# Mutational analysis of a minibinder against a CheY-like chemotaxis protein

The target is a CheY-like chemotaxis protein from Alphaproteobacteria.

Target sequence: MTMPEPLRGLRLFVVEDEALVAMLLEQMLEDLGCEVVSLAGTVGQALDQVEKVAPRVDAAILDVNLGGERVYPVADALAAHDIPFLFATGYGPSGLDDRYPDSTVLSKPYVEATLVNALLQVRAG

Starting binder sequence: PPPASRRRLSRREVEYYVRLLLRAAERGEDPREVMLAADPGISERNFELLVQHARYLARRAAR

Folding the sequences together gives this model.
């Protein structure tokens, strides 16, 4: 490592309902030098956490599919706190509608290179 | 008919199964055989994701 990674020290809020997926994502983010400040598995948990962690979070990763719940209330709460975010979508057709047309979108499965690119886009605003 | 499995793995189960699969790889054992012995009801989706996770950690350690 000849210089600090551009993502080193980035503090993230992650919303992902499946532990199997979330734990791999956490490991990838940790390897990139990021900190996962909080992880939420449901929209309700995420909403409870946004207000508590907002001062300690630089950006968020929002899984579009939260066990049949829509993630948009969480996105709205993050926007209200001026926290940038990206959406993670599954394999098939995107479940995103037009509420956040300029948001960065990341396709699952999580791959380190595409994760880096998406996070750099979110930071650059 | 109901889905084959609705079981979501806990963080502890994921940790245990990933370690199991890593050890299986070190011993040259078939990951499917090892996994089915530990969890006969594992869904194909969960098995594939566990293998992906174990392979990520193995590649990470080899770097």
């Amino acid at each position: 490592m000849t210089m600090p990674e551009p993502l080193r020290g980035l503090r993230l809020f992650v919303v992902e309902d499946e532990a199997l997926v979330a734990m791999l994502l956490e490991q990838m983010l940790e390897d990139l030098g990021c900190e996962v400040v909080s992880l939420a598995g449901t929209v309700g948990q995420a909403l409870d956490q946004v207000e508590k962690v907002a001062p300690r979070v630089d950006a968020a990763i929002l899984d579009v599919n939260l066990g049949g719940e829509r993630v948009y209330p969480v996105a709205d709460a993050l926007a209200a706190h001026d926290i940038p975010f990206l959406f993670a979508t599954g394999y098939g057709p995107s479940g995103l509608d037009d509420r956040y047309p300029d948001s960065t979108v990341l396709s699952k499965p999580y791959v380190e290179a595409t994760l880096v690119n998406a996070l750099l886009q979110v930071r650059a605003g | 008919p109901p889905p084959a499995s609705r079981r979501r793995l806990s963080r502890r189960e994921v940790e245990y199964y990933v370690r199991l699969l890593l050890r299986a790889a070190e011993r040259g054992e078939d990951p499917r055989e090892v996994m089915l012995a530990a969890d006969p009801g594992i869904s194909e989706r969960n098995f594939e994701l566990l293998v992906q996770h174990a392979r990520y950690l193995a590649r990470r350690a080899a770097r």

All structures and effects on binding described here come from computed models of the complex, and none has been measured.

## Trial 1. R45N/L50A

R45N/L50A changes two residues in helix 3 of the binder. Arg45 forms a salt bridge with target Glu18, and Leu50 packs against target Leu20. The variant is predicted to bind more loosely than the starting design, which remains the current lead.

Asn45 only grazes Glu18, and Ala50 hardly reaches Leu20. New contacts from binder Leu9 to target Leu20 and from binder Leu49 to target Val21 apparently fail to compensate. Losing either the charge pair or the hydrophobic packing could account for the result.

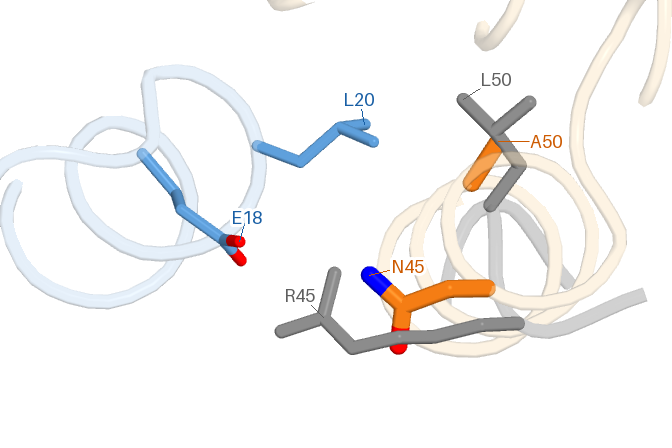
R45N/L50A beside target Glu18 and Leu20, with old side chains in gray, new ones in orange and target residues in blue. Here and below, any dashes link polar atoms that lie close in one sampled model; the text counts only contacts that most of the models share.

## Trial 2. Y56F

Y56F removes the hydroxyl from Tyr56 in binder helix 3, which lies against target Leu24, Gln27 and Met28 and hydrogen-bonds to Asp31. The mutation is expected to leave the stability of the complex about the same, and it is not retained.

Phe56 packs against Leu24, Met28 and Asp31. The hydrogen bond is gone, as are the packing and salt bridge between binder Arg60 and Asp31. This suggests that nonpolar contact matters more at position 56 than the hydroxyl does.

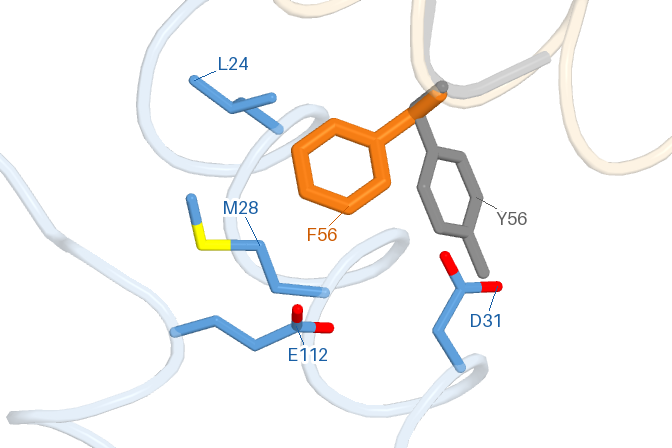
Y56F with target Leu24, Met28 and Asp31, the old binder superposed on the new pose.

## Trial 3. R11K/Q52K

R11K/Q52K places a lysine in each of binder helices 1 and 3. Arg11 rests on target Met23 and pairs with Glu26, while Gln52 contacts target Leu24. The combination greatly weakens predicted binding and is discarded.

The variant cannot be placed reliably on the target, so its contacts are unknown. Lysine preserves the charge at position 11 with less reach, and at position 52 it brings a charge next to a hydrophobic side chain. Either change could be responsible.

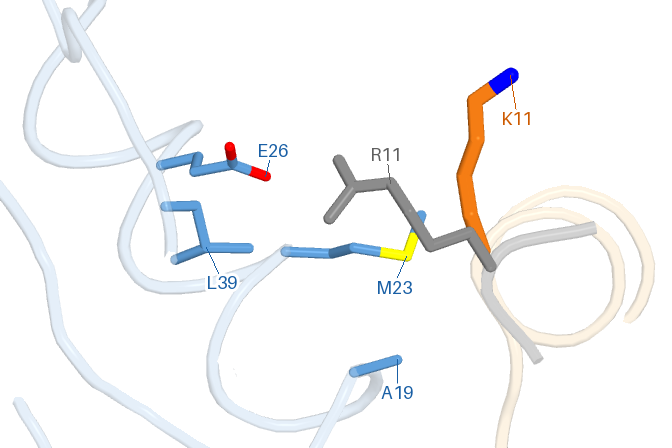
R11K near target Ala19, Met23 and Glu26, the variant superposed on the earlier design's pose.

## Trial 4. Q52E

Q52E exchanges the amide of binder Gln52, which touches target Leu24 from helix 3, for a carboxylate of nearly the same shape. This variant is predicted to bind far more loosely than the current lead and is set aside.

No dependable binding geometry emerges. Because the size hardly changes, the charge is the likely cause: a carboxylate is costly to strip of water beside Leu24, and this face of the target is already acidic. The lysine variant is also consistent with a preference for a neutral residue here.

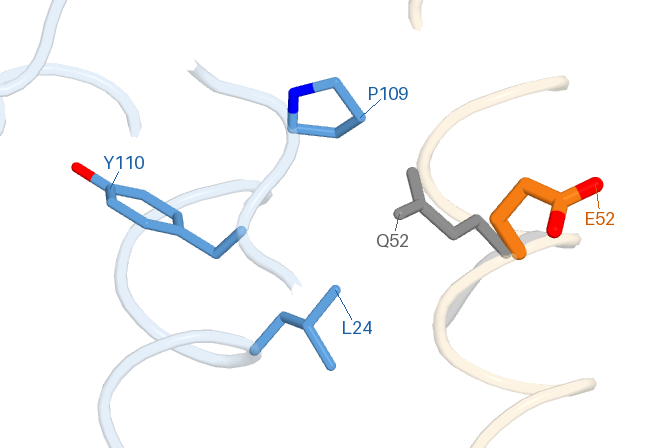
Q52E near target Leu24, Pro109 and Tyr110, the variant superposed on the earlier design's pose.

## Trial 5. L49F

L49F introduces an aromatic ring in binder helix 3, where Leu49 packs against target Leu20. The mutation is expected to weaken the complex severely, and the current lead keeps its leucine.

The model leaves the binder's position uncertain. Both residues are hydrophobic, so shape is the more plausible explanation, with a broad, rigid ring fitting poorly where a branched aliphatic side chain sits well.

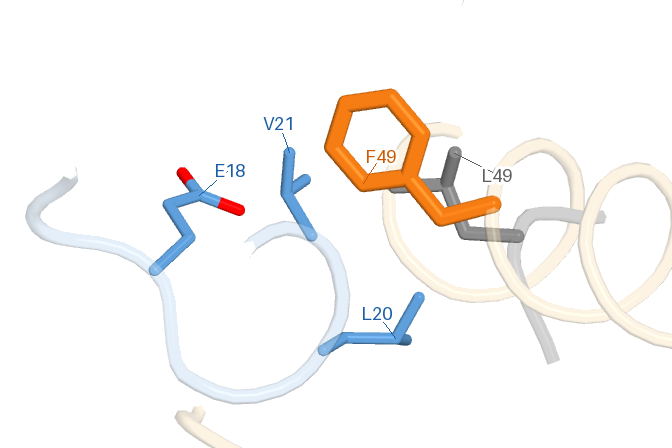
L49F with target Glu18, Leu20 and Val21.

## Trial 6. L9V/R45Y

L9V/R45Y alters binder Leu9, a loop residue in marginal contact with target Ala19 and Leu20, and binder Arg45, the helix 3 partner of target Glu18. The pair leaves predicted binding essentially unchanged and is not adopted.

Val9 is as peripheral as the leucine it replaces. Tyr45 loses the salt bridge and only brushes Glu18 and Val21. In this background the charge pair appears dispensable, although the contacts do not show what makes up for it.

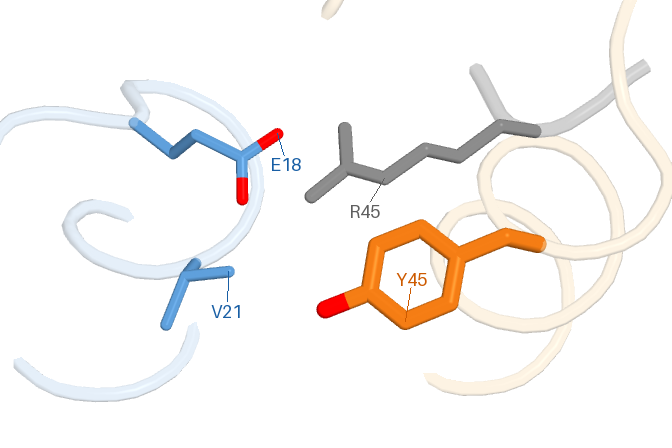
R45Y with target Glu18 and Val21.

## Trial 7. E15V/R63K

E15V/R63K changes Glu15 in binder helix 1, which lies against target Met23, and the binder's C-terminal Arg63, which forms a salt bridge with target Glu112. The variant is predicted to bind much more loosely, so the current lead stands.

There is no trustworthy model of this complex. Valine is shorter than glutamate and less favorable in a helix, and lysine may not reproduce the arginine's salt bridge, but the two effects cannot be separated.

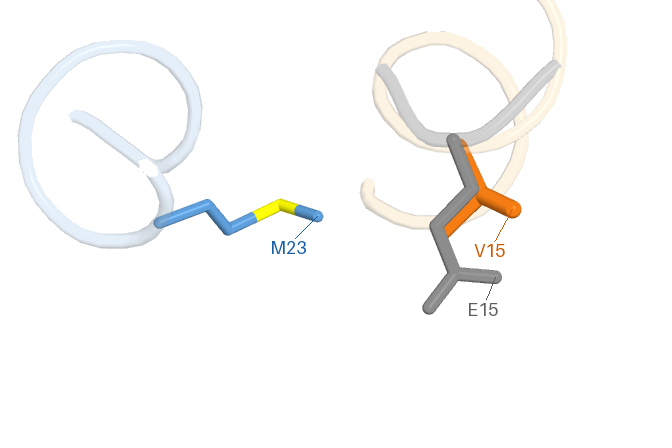
E15V next to target Met23, the variant superposed on the earlier design's pose.

## Trial 8. R59A

R59A truncates Arg59, a residue late in binder helix 3 that has no consistent contact with the target. The mutation is expected to strengthen the complex, and the variant becomes the current lead.

Ala59 makes no stable contact either, but binder Gln52 gains a hydrogen bond to the backbone of target Tyr110. The benefit therefore seems indirect. Alanine favors helical structure, and removing one charge from an arginine-rich stretch may help the helix settle against the target.

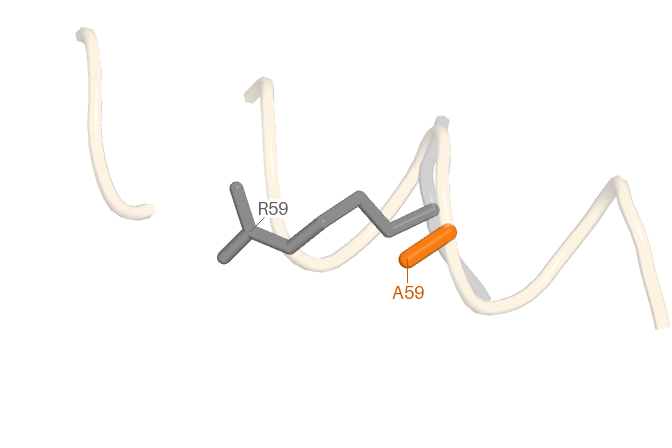
R59A, with no target residue close enough to be drawn.

## Trial 9. R45Y

R45Y is now made alone, on the lead carrying R59A, and again replaces the helix 3 arginine that pairs with target Glu18. It sharply weakens predicted binding and is not carried forward.

The binder no longer adopts a well-defined position. Loss of the salt bridge is a natural explanation, yet the same mutation is tolerated in trial 6, where Val9 and Arg59 are present. The value of Arg45 thus seems to depend on the rest of the binder, for reasons the contacts do not reveal.

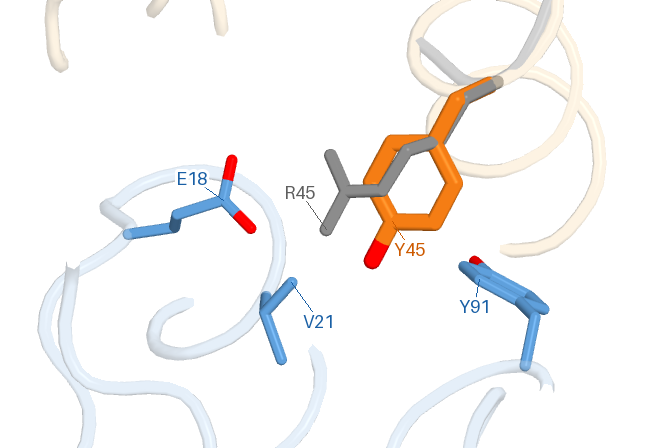
R45Y near target Glu18, Val21 and Tyr91, the variant superposed on the earlier design's pose.

## Trial 10. R45K/Y56Q

R45K/Y56Q changes both ends of the binding face of helix 3. Binder Arg45 pairs with target Glu18, and binder Tyr56 covers target Leu24, Gln27 and Met28 while hydrogen-bonding to Asp31. The variant is predicted to bind far more loosely than the current lead and is dropped.

Despite its positive charge, Lys45 holds no steady contact, and Gln56 only skims the four residues that tyrosine engages. The shorter lysine and the loss of nonpolar surface at position 56 may both contribute.

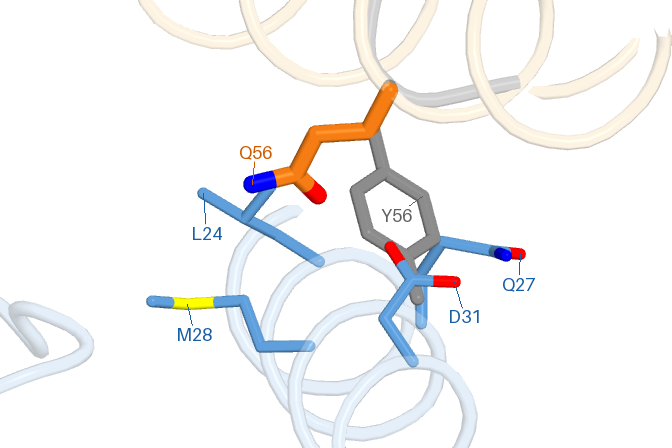
Y56Q with target Leu24, Gln27, Met28 and Asp31, the old binder superposed on the new pose.

## Trial 11. V14L

V14L adds one carbon to Val14, which packs from binder helix 1 against target Leu20 and Met23. The mutation is expected to weaken the complex greatly, and valine is kept.

No reliable arrangement of the two proteins is found. Val14 probably fills a tight space, so that a longer side chain would push helix 1 away from the target.

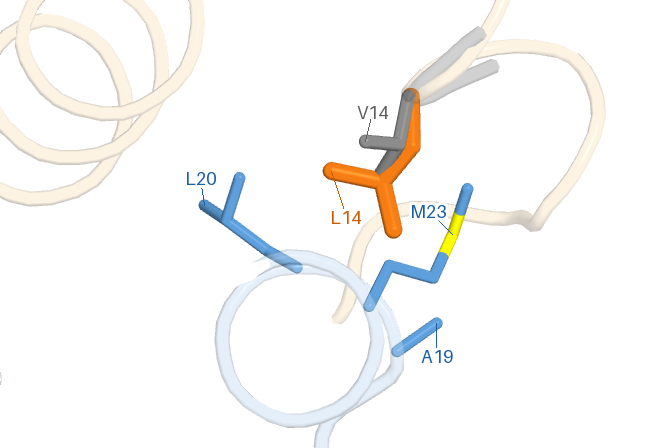
V14L near target Ala19, Leu20 and Met23, the variant superposed on the earlier design's pose.

## Trial 12. S10K/R11V

S10K/R11V changes adjacent binder residues at the start of helix 1. Ser10, in the preceding loop, lightly touches target Ala19, while Arg11 lies against Ala19 and Met23 and forms a salt bridge with Glu26. The pair weakens predicted binding and is not retained.

Lys10 remains marginal, and Val11 keeps only the Met23 contact. Losing the Glu26 salt bridge and the Ala19 packing is a likely cause. However, a serine in this location often caps the helix, so S10K may carry a cost of its own.

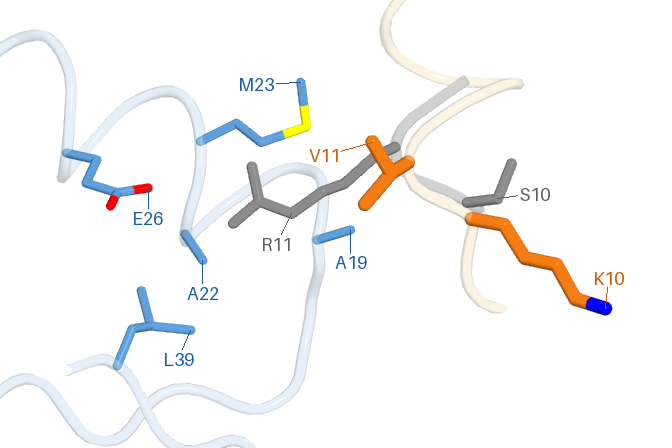
S10K/R11V with target Ala19, Ala22, Met23 and Glu26.

## Trial 13. L50Q

L50Q puts a polar side chain in place of Leu50, one of the binder's helix 3 contacts with target Leu20. The variant is predicted to bind more loosely, leaving the current lead in place.

Gln50 still packs against Leu20, and binder Val14 gains a contact with target Ala19. The difference probably lies in the chemistry, since an amide is a poor partner for a leucine side chain. Together with the alanine in trial 1, this suggests that position 50 needs both bulk and hydrophobicity.

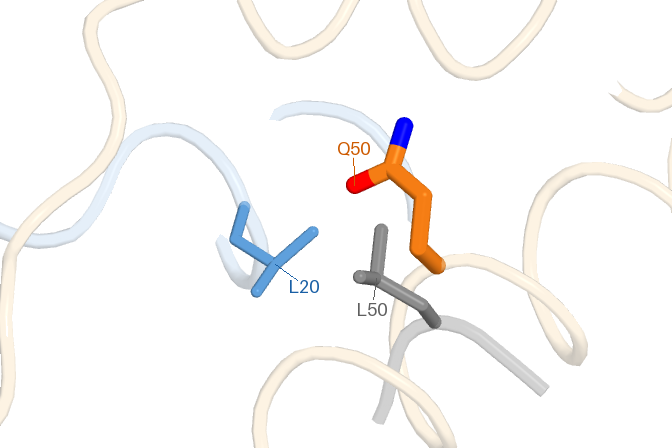
L50Q beside target Leu20.

## Trial 14. N46A

N46A shortens Asn46, which also meets target Leu20 from binder helix 3. The complex is expected to be about as stable as before, and the mutation is not adopted.

Ala46 makes only slight contact with Leu20. Elsewhere, binder Val14 picks up target Ala19 and binder Glu15 loses target Met23. Asn46 apparently contributes little that a small rearrangement cannot replace.

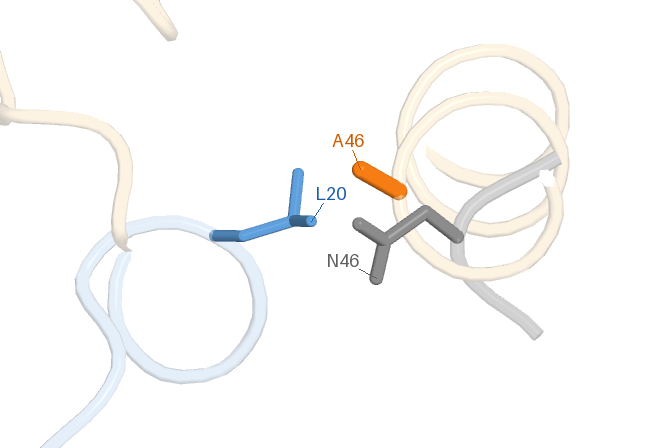
N46A beside target Leu20.

## Trial 15. R63E

R63E reverses the charge of the binder's terminal Arg63, which in the current lead only grazes target Glu112. The mutation weakens predicted binding and is discarded.

Glu63 has no persistent contact with the target. With so little direct contact to lose, the cost is probably electrostatic, as an acidic terminus would be repelled by Glu112 and the other carboxylates on this side of the target.

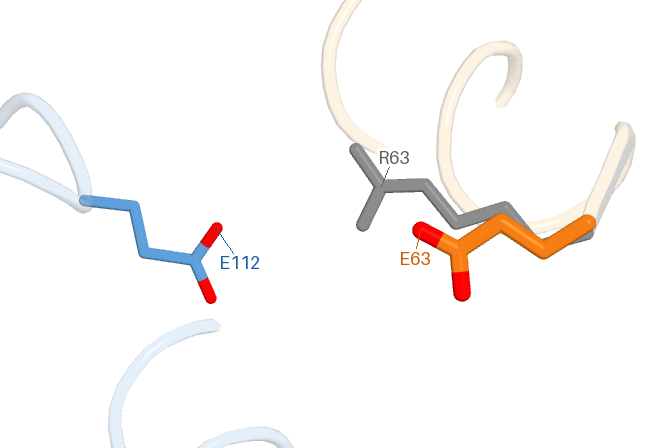
R63E near target Glu112.

## Trial 16. R8H/Y56I

R8H/Y56I alters the binder's N-terminal loop and helix 3. Arg8 forms a salt bridge with target Asp17 and packs against Glu18, while Tyr56 contacts target Leu24, Gln27 and Met28 and hydrogen-bonds to Asp31. The variant is predicted to bind more tightly, and both mutations join R59A in the current lead.

His8 retains only the Glu18 contact, and Ile56 packs against Gln27 and Met28. Binder His53 now reaches Gln27, and binder Arg60 trades its packing on Asp31 for hydrogen bonds to the side chain and backbone of Gln27. A more compact hydrophobic residue at position 56 may allow these neighbors to approach, although neither mutation can be credited alone.

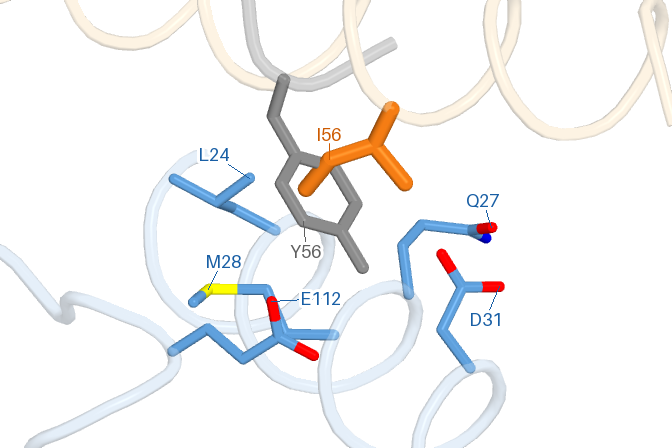
Y56I with target Leu24, Gln27, Met28 and Asp31.

## Trial 17. V14L

V14L is repeated on the updated lead, where Val14 in binder helix 1 still contacts target Leu20 and Met23. The mutation is expected to weaken the complex severely and is left out.

Once more the binder's placement is uncertain. Obtaining the same result in two backgrounds supports the inference that this site has little room to spare.

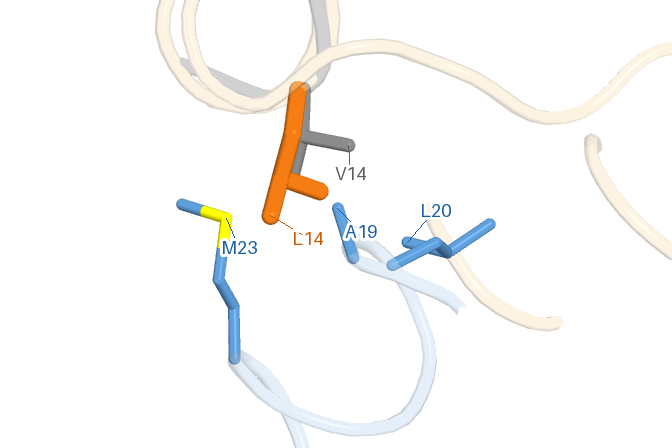
V14L with target Ala19, Leu20 and Met23, the variant superposed on the earlier design's pose.

## Trial 18. I56V

I56V removes one carbon from binder Ile56, which lies against target Gln27 and Met28 in helix 3 of the lead. The mutation weakens predicted binding, so isoleucine stays.

Val56 loses Met28 and makes only glancing contact with Leu24, Gln27 and Asp31. Tyrosine, phenylalanine and isoleucine all pack at this position, whereas glutamine and valine do not. The site seems to require a largely nonpolar side chain long enough to reach the target helix.

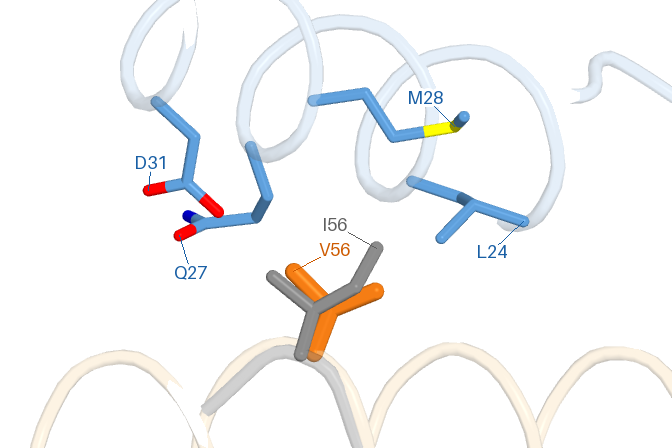
I56V with target Leu24, Gln27, Met28 and Asp31.

## Trial 19. H53V

H53V replaces His53, which faces target Met23, Leu24 and Gln27 from the middle of binder helix 3. The variant is predicted to bind more tightly and becomes the current lead.

Val53 keeps the Met23 and Leu24 contacts but gives up Gln27. Binder Val14 gains target Ala19, while binder Gln52 loses its hydrogen bond to the Tyr110 backbone. A compact aliphatic group probably suits the methionine and leucine better than a polar imidazole does, enough to outweigh the lost contacts.

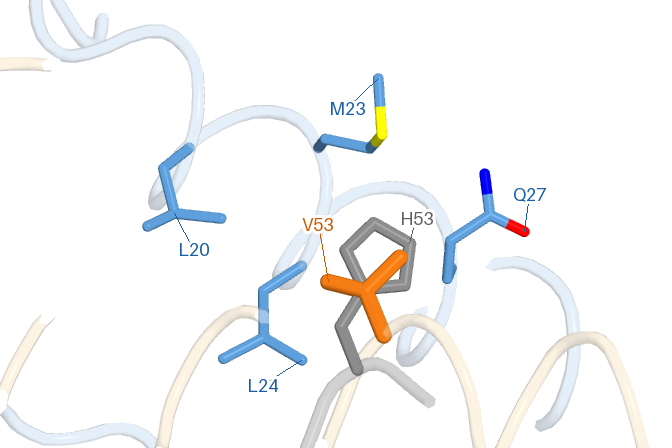
H53V with target Leu20, Met23, Leu24 and Gln27.

## Final design and interface preferences

The best design carries R8H/H53V/Y56I/R59A. It is predicted to bind far more tightly than the starting design, and its interface is modelled with confidence.

Final binder sequence: PPPASRRHLSRREVEYYVRLLLRAAERGEDPREVMLAADPGISERNFELLVQVARILAARAAR

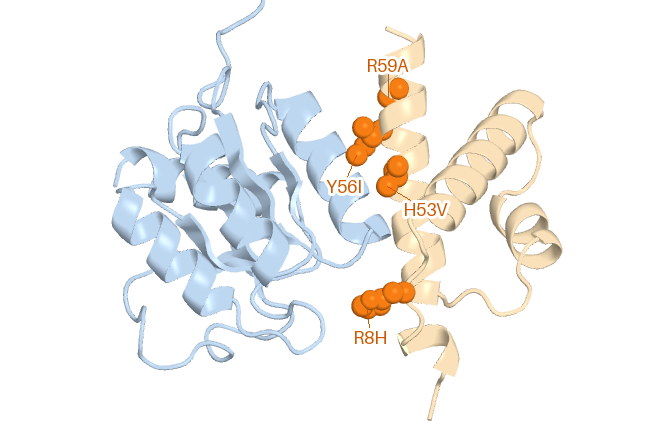
The final complex, with the target in pale blue, the binder in pale orange and side chains that differ from the start as orange spheres.

The predictions favor closely fitted aliphatic side chains over the hydrophobic patch formed by target Ala19, Leu20, Met23 and Leu24. Binder Val14 covers the first three, Leu49 and Leu50 meet Leu20, and Val53 lies against Met23 and Leu24. Beside them, a neutral Gln52 is preferred against Leu24, and position 56 suits a nonpolar residue larger than valine, here isoleucine against target Gln27.

At the acidic edges of the patch, the models favor arginine. Binder Arg45 pairs with target Glu18, Arg60 pairs with Glu30 and Asp31 while hydrogen-bonding to Gln27, and Arg63 pairs with Asp31. Not every polar contact is needed: the final design does without the Asp17 salt bridge and the Tyr56 hydroxyl, position 46 tolerates alanine, and alanine is preferred to arginine at the noncontacting position 59.

The predictions argue against extra bulk at binder positions 14 and 49, a polar residue at 50, a shorter side chain at 56, and negative charge at 52 or 63. Replacing Arg45 is usually unfavorable, and changes to Arg11 or Glu15 warrant caution, although these two are tested only alongside other mutations.